The starting design was a nanobody modelled against a bacterial plasmid stabilization system protein, with all three of its binding loops resting on a largely helical face of the target.

Target sequence: MLNLTFHPDLSQEIKSSYDWYQLQAKGLGDDFIKELEPAFKTILALPRTWPKFGANHHRFLLSRFPFSVIYQVHSDNLYVIAIMHNSKNPGYWLKRG

Starting design: EVQLVESGGGLVRAGGSLRLSCAASLRPVEFYLSTMGWFRQDPGKEREFVAAIIILVDVTSYPDSVKGRFTISKDNARNAVYLQMNNLKPEDTAVYYCAVSLDFSTRIEAYKYWGQGTQVTVSS

Co-folded model of the target and the binder:
């Protein structure tokens, strides 16, 4: 079983997206957060199945929200690089690896 | 400012069990995006890692010294974690500290907020 690790900026970035959705509608940020745990479980079950995104990354699309989980698979480790809004340019996380 | 309130420590005979609790003064979203841990310390020694849980993904970790005997679990409704300590040994005697990191790291340097600690004493 792969170890799951996260880029250190990720928690605050997720919280920023959560806060934005809560301002748009009551409970919408809660819905955003609720999608993340099953997304990580799905990725961990089949870590290499999801589409490649560049040479060293994979991209898992969330179903309800326009965000992607960007991650790398190393021998013992699944490293979550970003939870990226689909309209953003990937440049801001390319140095995270 | 984050406050952590530990409870459940005490005196127990070797082979017994205790359950420690730690409640965090976080907004629910902050708790969900946090890592919570338990550490223990003997006088004059550095704090020793005991257990951690990454709340978002329910991923736990333990050192070999407690693996199979101790279990960390979460309670999202109460913004709390628990440490179930089974088959206690005299060497488990220590002050147990709850700690929280506002990110997903389990490394000791990431834990910014710490409780005051609760004494666990295991007698022969």
């Amino acid at each position: 079983m792969l170890n799951l690790t996260f880029h250190p900026d990720l928690s605050q970035e997720i919280k920023s997206s959560y806060d934005w959705y809560q301002l748009q509608a009551k409970g919408l940020g809660d819905d955003f957060i609720k999608e993340l745990e099953p997304a990580f479980k799905t990725i961990l079950a089949l870590p290499r199945t999801w589409p490649k995104f560049g040479a060293n990354h994979h991209r898992f699309l969330l179903s309800r929200f326009p965000f992607s989980v960007i991650y790398q698979v190393h021998s013992d480790n699944l490293y979550v690089i970003a939870i990226m809004h689909n309209s953003k340019n990937p440049g801001y996380w390319l140095k995270r690896g | 400012e984050v406050q952590l309130v530990e409870s459940g420590g005490g005196l127990v005979r070797a082979g017994g069990s205790l359950r420690l609790s730690c409640a965090a003064s976080l907004r629910p979203v902050e708790f969900y995006l946090s890592t919570m841990g338990w550490f223990r310390q003997d006088p004059g020694k550095e704090r020793e890692f005991v257990a951690a849980i990454i709340i978002l993904v329910d991923v736990t970790s333990y050192p070999d010294s407690v693996k199979g005997r101790f279990t960390i679990s979460k309670d999202n409704a109460r913004n709390a974690v628990y440490l179930q300590m089974n088959n206690l040994k005299p060497e488990d005697t220590a002050v147990y500290y709850c700690a929280v990191s506002l990110d997903f790291s389990t490394r000791i340097e990431a834990y910014k907020y710490w409780g005051q600690g609760t004494q666990v004493t295991v007698s022969s």

Nothing was measured experimentally: every structure and every effect described here was computed. Residues are numbered sequentially along each chain, without an antibody numbering scheme.

In the binder's CDR1, V29, Y32 and L33 gathered around target I33, with L33 also reaching target S11, I14 and K15. Binder E30 lay against target K15, and binder R27 paired with target D19. In CDR2, I54, L56 and V57 covered a hydrophobic patch formed by target L4, F6 and F40, while L102 and F104 of CDR3 met the region around target S11. Each step edited the best design so far, called the working design, and was compared with it.

The first step was Y32F/L33K. Both original residues touched target I33, and binder L33 also contacted target I14 and K15 and made a backbone hydrogen bond with S11. Computed binding fell sharply, and the nanobody could no longer be placed reliably. A lysine would bring charge onto a nonpolar surface beside target K15, a plausible cause, although the two edits were not separated.

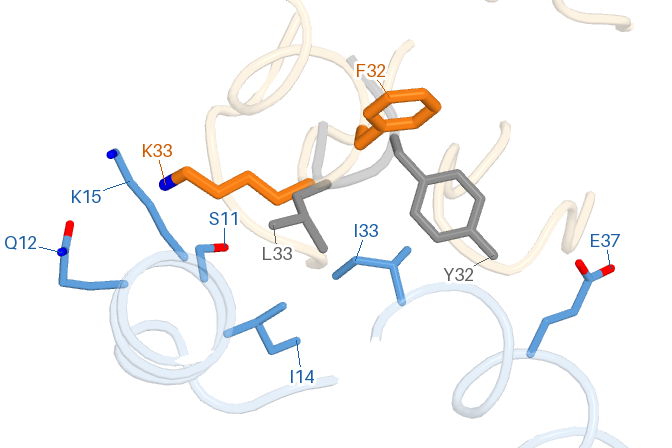
Binder edits L33K and Y32F near target S11, I14, K15 and I33, with old side chains in gray, new ones in orange and target residues in blue. Here and below, any dashes link polar atoms that lie close in one sampled model; the text counts only contacts that most of the models share.

Step 2 combined V29K/Y32F/L33V/F104Y. Besides the same CDR1 pair, it altered V29, which lay on target Y18 and I33, and F104, which met target F6, L10, S11 and I14. Predicted binding was far weaker, with no dependable model of the complex. Several hydrophobic contacts were probably disturbed at once.

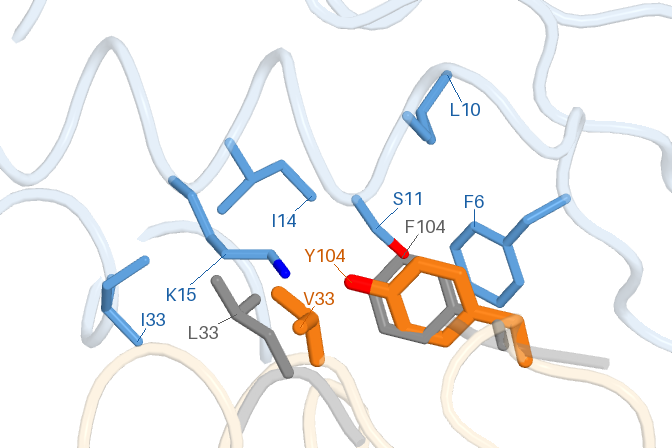
F104Y and L33V beside target F6, L10, S11, I14, K15 and I33.

In step 3, R27W/V29Y/L33S/L102E replaced the arginine paired with target D19, two aliphatic residues around target I33, and the leucine joined to target S11 by a backbone hydrogen bond. The set was predicted to be strongly deleterious and gave no clear binding orientation. Serine offers little of leucine's nonpolar surface, but any of the edits could have contributed.

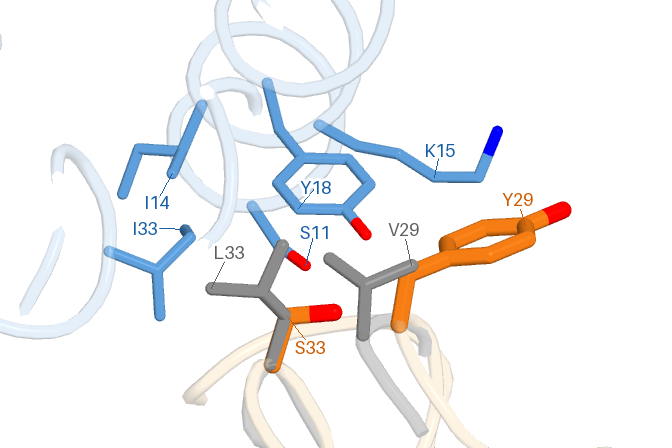
V29Y and L33S overlaid on the starting pose, with target I14, K15, Y18 and I33.

Step 4 introduced V29I/V59F/D103G/F104L. Binder V29 touched target Y18 and I33, and F104 touched target F6, L10, S11 and I14. Binder V59 had no stable partner, and D103 only grazed target P8 and S11. Computed binding went up, and all four edits entered the working design.

The new F59 lay against target N3, L4 and L44, and I29 added target K15 to its partners. In CDR3, L104 kept target F6 and S11, and G103 just brushed S11. Elsewhere, binder D58 came against target E37 and formed a salt bridge with K41, L56 moved from target F40 to I33, V57 lost target L4, and R27 lost its bridge to target D19. The added hydrophobic coverage at positions 59 and 29 may have outweighed these losses, though no edit was isolated.

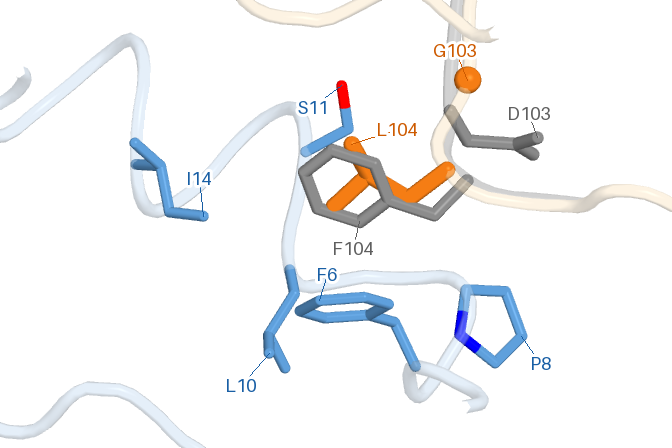
F104L and D103G with target F6, P8, L10, S11 and I14.

Step 5, V57Y/F59Q, changed the CDR2 valine on target F6 and F40 and the phenylalanine on target N3, L4 and L44. Predicted binding weakened greatly, leaving the nanobody's position uncertain. Tyrosine may have been too bulky beside the target's aromatic rings, and glutamine too polar for its leucines.

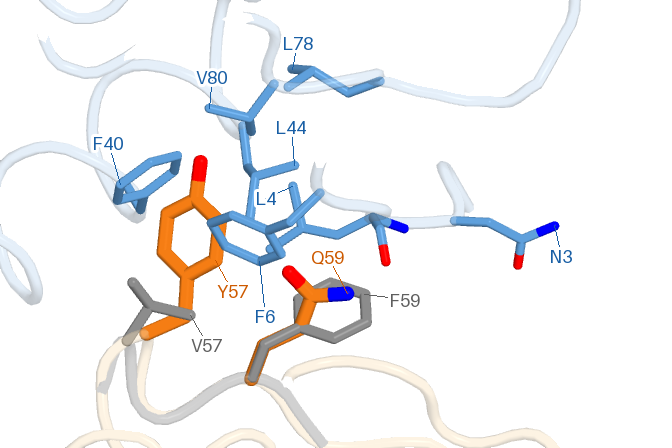
V57Y and F59Q overlaid on the working design's pose, with target N3, L4, F6, F40 and L44.

Step 6 made I29L/D58E/G103D/L104R. Binder I29 had contacted target K15, Y18 and I33, and D58 target E37 and K41, while G103 and L104 sat by target S11, the leucine also touching F6. Computed binding dropped steeply, and no reliable complex emerged. Placing two charged residues near target F6 and S11 was one possible cause among several.

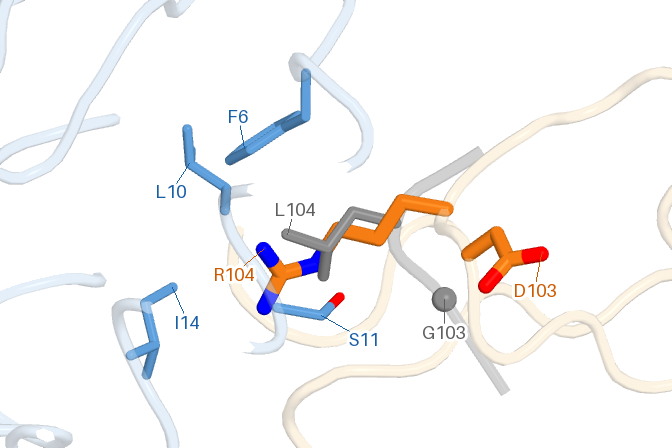
L104R and G103D near target F6, L10, S11 and I14.

In step 7, I54G/L104V shortened two binder side chains that both rested on target F6. The pair was predicted to be highly deleterious, with no settled binding mode. Together the edits probably uncovered that ring, and glycine may also have loosened CDR2.

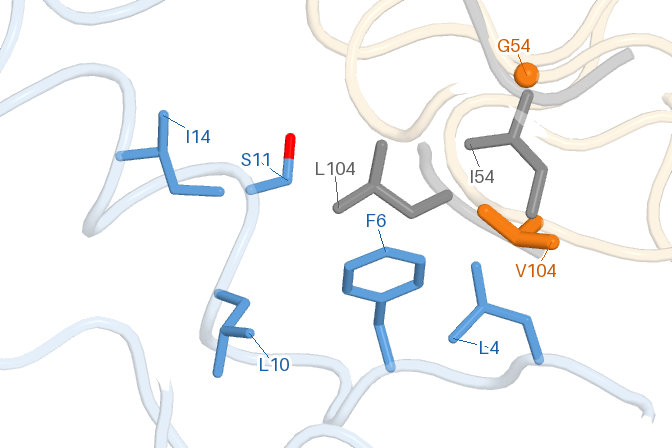
L104V and I54G overlaid on the working design's pose, with target L4, F6, S11 and I14.

Step 8 was the single edit L33Y, at the binder leucine now lying on target I14 and K15. Predicted binding was much weaker, and the tyrosine's contacts could not be assigned. Here the loss belonged to one position, suggesting that a site suited to leucine could not accommodate a larger, rigid ring with a polar tip.

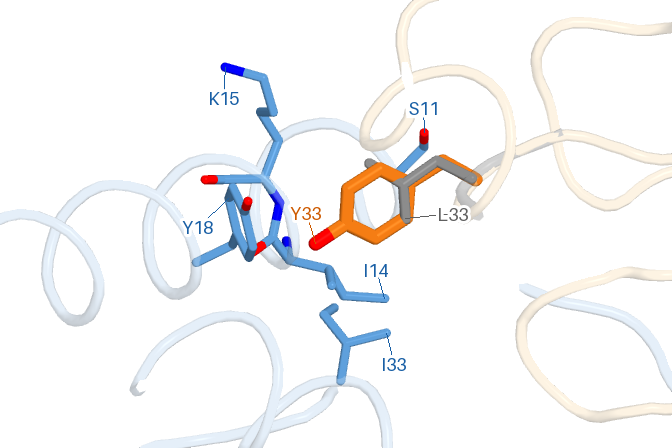
L33Y overlaid on the working design's pose, with target I14, K15, Y18 and I33.

Step 9 made the neighbouring edit Y32R, where the tyrosine had leaned on target I33. It was predicted to be beneficial and was carried forward. The arginine touched the same target residue, so the contacts did not explain the gain. Its aliphatic stem may have preserved the packing while its charged end favored an exposed edge.

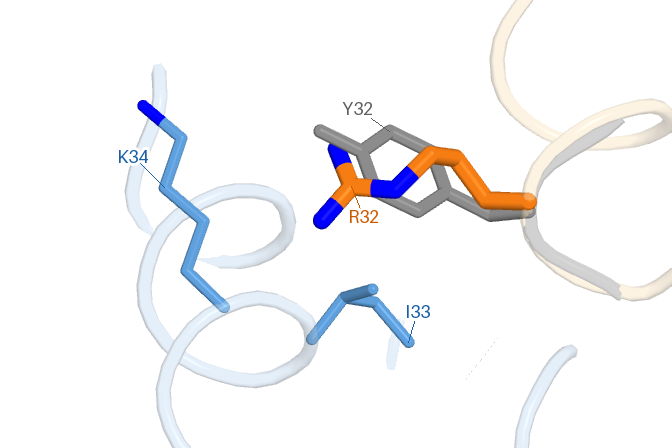
Y32R beside target I33 and K34.

In step 10, R107A removed a CDR3 side chain with no persistent target contact. Computed binding was essentially unchanged, and the edit was not adopted. Alanine likewise found no partner, as expected for a position outside the interface.

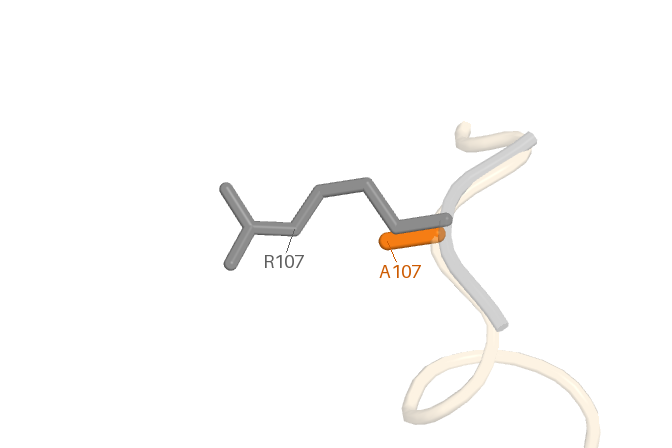
R107A, with no target residue near enough to be drawn.

Step 11 combined I29L/L33Q/L56F/D58K. In CDR1, I29 and L33 together covered target I14, K15, Y18 and I33; in CDR2, L56 touched target I33 and L36, and D58 lay against the like-charged target E37. Computed binding went far down, without a trustworthy pose. Any relief of repulsion at position 58 was apparently outweighed, perhaps by polarity at 33 or bulk at 56.

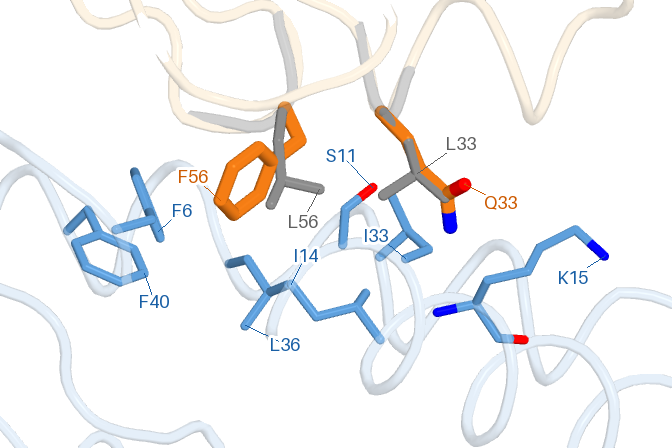
L56F and L33Q overlaid on the working design's pose, with target I14, K15, I33, L36 and F40.

Step 12 applied L33Y to the design now carrying R32, in which the leucine still contacted target I14 and K15. Once more, predicted binding was far weaker and the complex poorly defined. Changing the neighbour had evidently not made room for tyrosine.

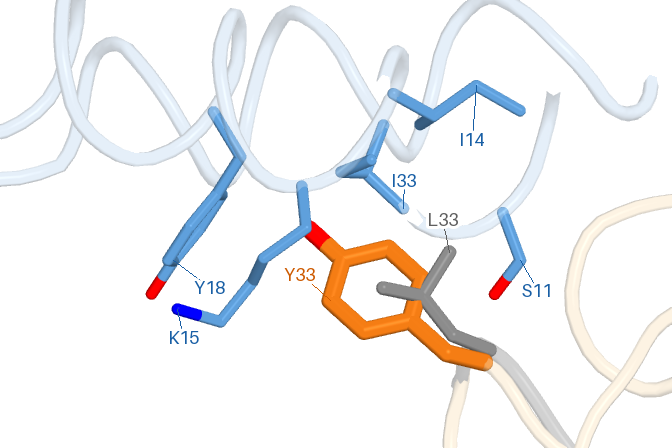
L33Y overlaid on the pose of the R32 design, with target S11, I14, K15, Y18 and I33.

Step 13 introduced I29L/V57A/F59I/T106P. Binder I29 sat on target K15, Y18 and I33, V57 on target F6, L36 and F40, and F59 on target N3, L4 and L44; T106 had no regular partner. The combination was predicted to be deleterious, although the nanobody remained docked.

Binder L29 kept the same partners, A57 retained only target F40, I59 exchanged target N3 for K41, and P106 made no steady contact. Binder L56 shifted from target I33 to F40, and L104 lost target S11. Reduced coverage at position 59 or a proline constraint on CDR3 could have been responsible, but this step could not apportion the loss.

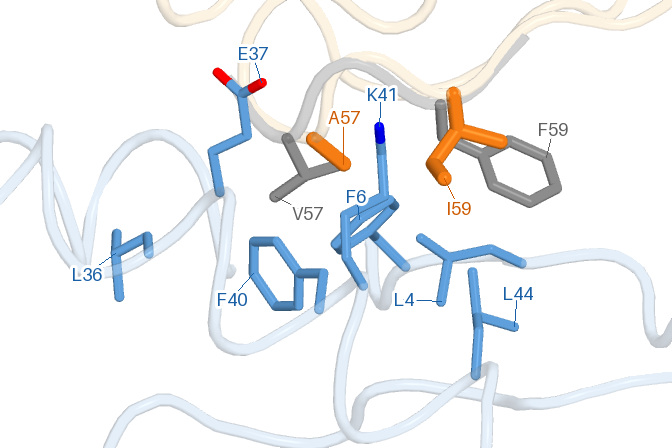
V57A and F59I with target L4, F6, L36, F40, K41 and L44.

In step 14, R32G/L33Q replaced the arginine on target I33 and the leucine on target I14 and K15. A large fall in computed binding followed, and no convincing arrangement was found. Glycine removes a side chain and glutamine adds a polar amide, so CDR1 probably lost much of its nonpolar grip.

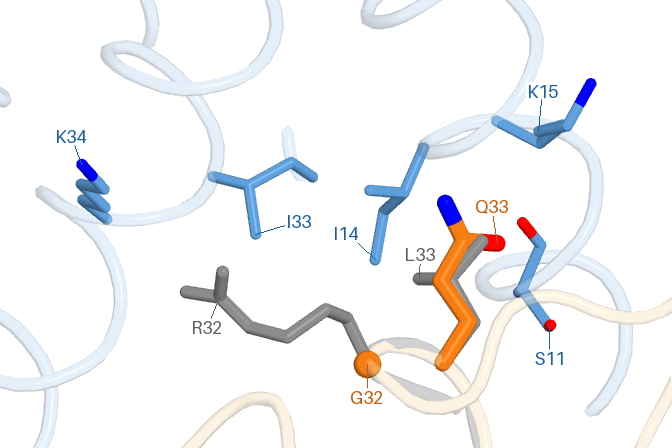
L33Q and R32G overlaid on the working design's pose, with target I14, K15, I33 and K34.

Step 15 tested L56P, at the CDR2 leucine contacting target I33 and L36. On its own, this edit made predicted binding much weaker and left the interface unresolved. Proline both shortens the hydrophobic reach and restricts the backbone, and either effect could account for the result.

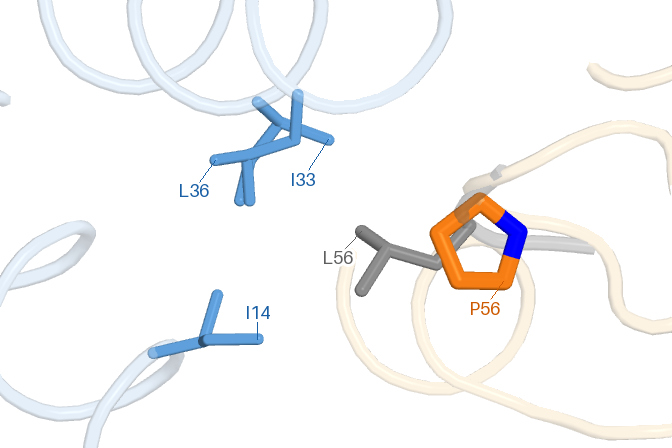
L56P near target I14, I33 and L36.

Step 16, A110D, placed a charge at a CDR3 position that did not steadily engage the target. It was predicted to be neutral, and the working design kept alanine. The aspartate made no lasting contact either, which probably explains why it was tolerated.

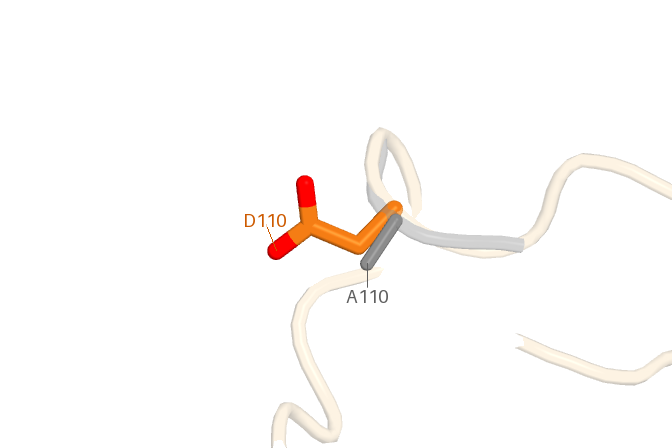
A110D, with no target residue within drawing distance.

Step 17 paired V57A/R107A, trimming the valine on target F6, L36 and F40 and the arginine outside the interface. Predicted binding was stronger, and both edits were retained. Binder A57 touched only target F40, while L56 left target I33 for F40 and D58 gained packing against target K41.

Because R107A alone had been neutral in the same background, V57A was the likely source of the gain, perhaps by letting its neighbours settle closer to the helix. This also suggested that the loss in step 13 arose from the edits accompanying V57A.

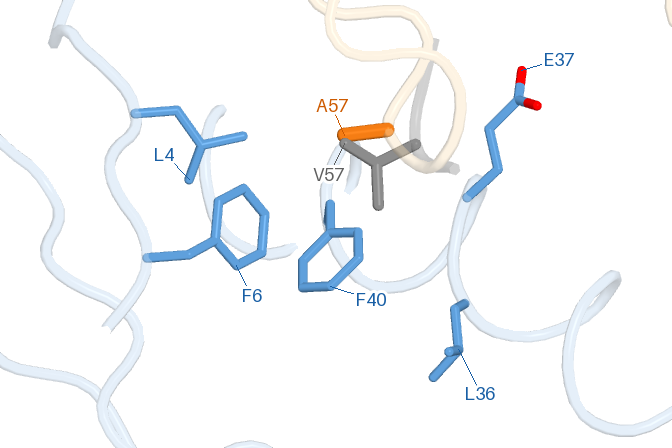
V57A with target L4, F6, L36, E37 and F40.

In step 18, L104D replaced the CDR3 leucine lying on target F6 and S11. Computed binding went down. The aspartate still touched target F6 but not S11, and binder I54 and L56 gained contacts with target L4 and F6, respectively. These additions apparently did not offset the cost of putting a carboxylate against an aromatic ring.

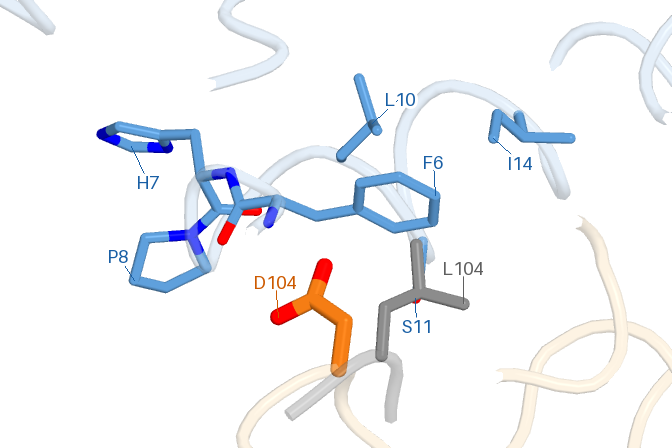
L104D beside target F6, L10, S11 and I14.

Step 19 made I29Y/R32Q/L56W/F59R. Binder I29 and R32 shared target I33, with I29 also on K15 and Y18; L56 lay on target L36 and F40, and F59 on target N3, L4 and L44. The set was predicted to be severely deleterious, and the nanobody had no secure placement. Crowding by the new rings and a charge beside the target's leucines were both plausible causes.

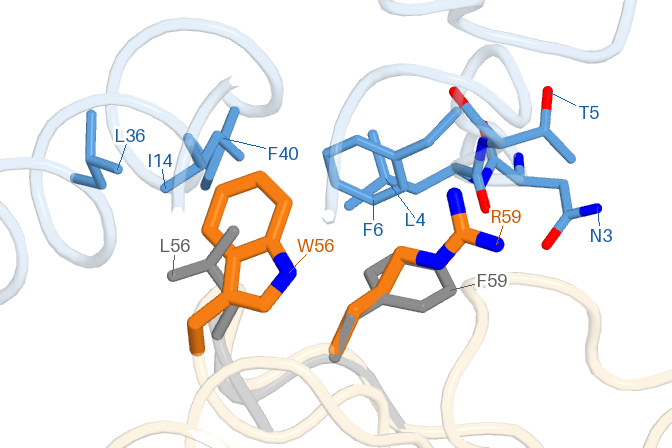
L56W and F59R overlaid on the working design's pose, with target N3, L4, F6, L36 and F40.

The best design overall was therefore the one from step 17, carrying V29I/Y32R/V57A/V59F/D103G/F104L/R107A. Its predicted binding was far stronger than that of the starting design, and its interface was modelled with confidence.

Final design: EVQLVESGGGLVRAGGSLRLSCAASLRPIEFRLSTMGWFRQDPGKEREFVAAIIILADFTSYPDSVKGRFTISKDNARNAVYLQMNNLKPEDTAVYYCAVSLGLSTAIEAYKYWGQGTQVTVSS

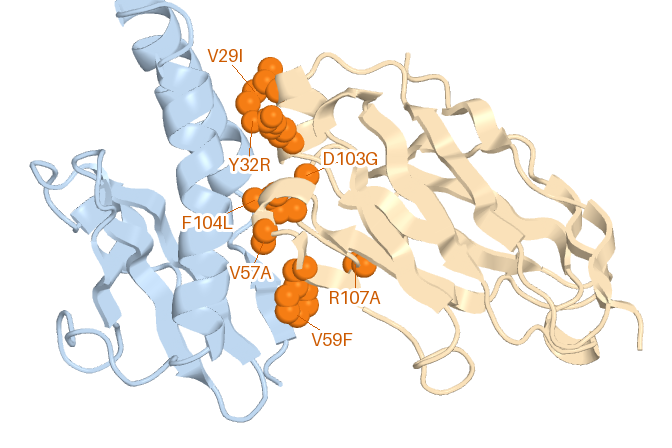
The whole final complex, with the target in pale blue, the binder in pale orange and side chains differing from the start as orange spheres.

Taken together, the predictions favored closely fitted hydrophobic side chains on this target. In CDR1, that meant I29 against target K15, Y18 and I33, and especially L33 against target I14 and K15. Every variant replacing that leucine lost much of its computed binding, although only tyrosine was tried alone. At the adjacent position 32, arginine was preferred to tyrosine.

In CDR2, the favored pattern was I54 on target F6, L56 on target L36 and F40, a small residue at 57, and a phenylalanine at 59 reaching target N3, L4 and L44. In CDR3, leucine at 104 suited target F6 and S11 better than aspartate. Salt bridges from binder D58 to target K41 and from framework K74 to target E37 completed the modelled interface, while single edits at binder positions 107 and 110 made little difference.

The predictions most directly disfavored tyrosine at binder position 33, proline at 56 and aspartate at 104. Less certainly, because the edits came in groups, they argued against polar residues at 33 or 59, large rings at 29, 56 or 57, and trimming both side chains that covered target F6.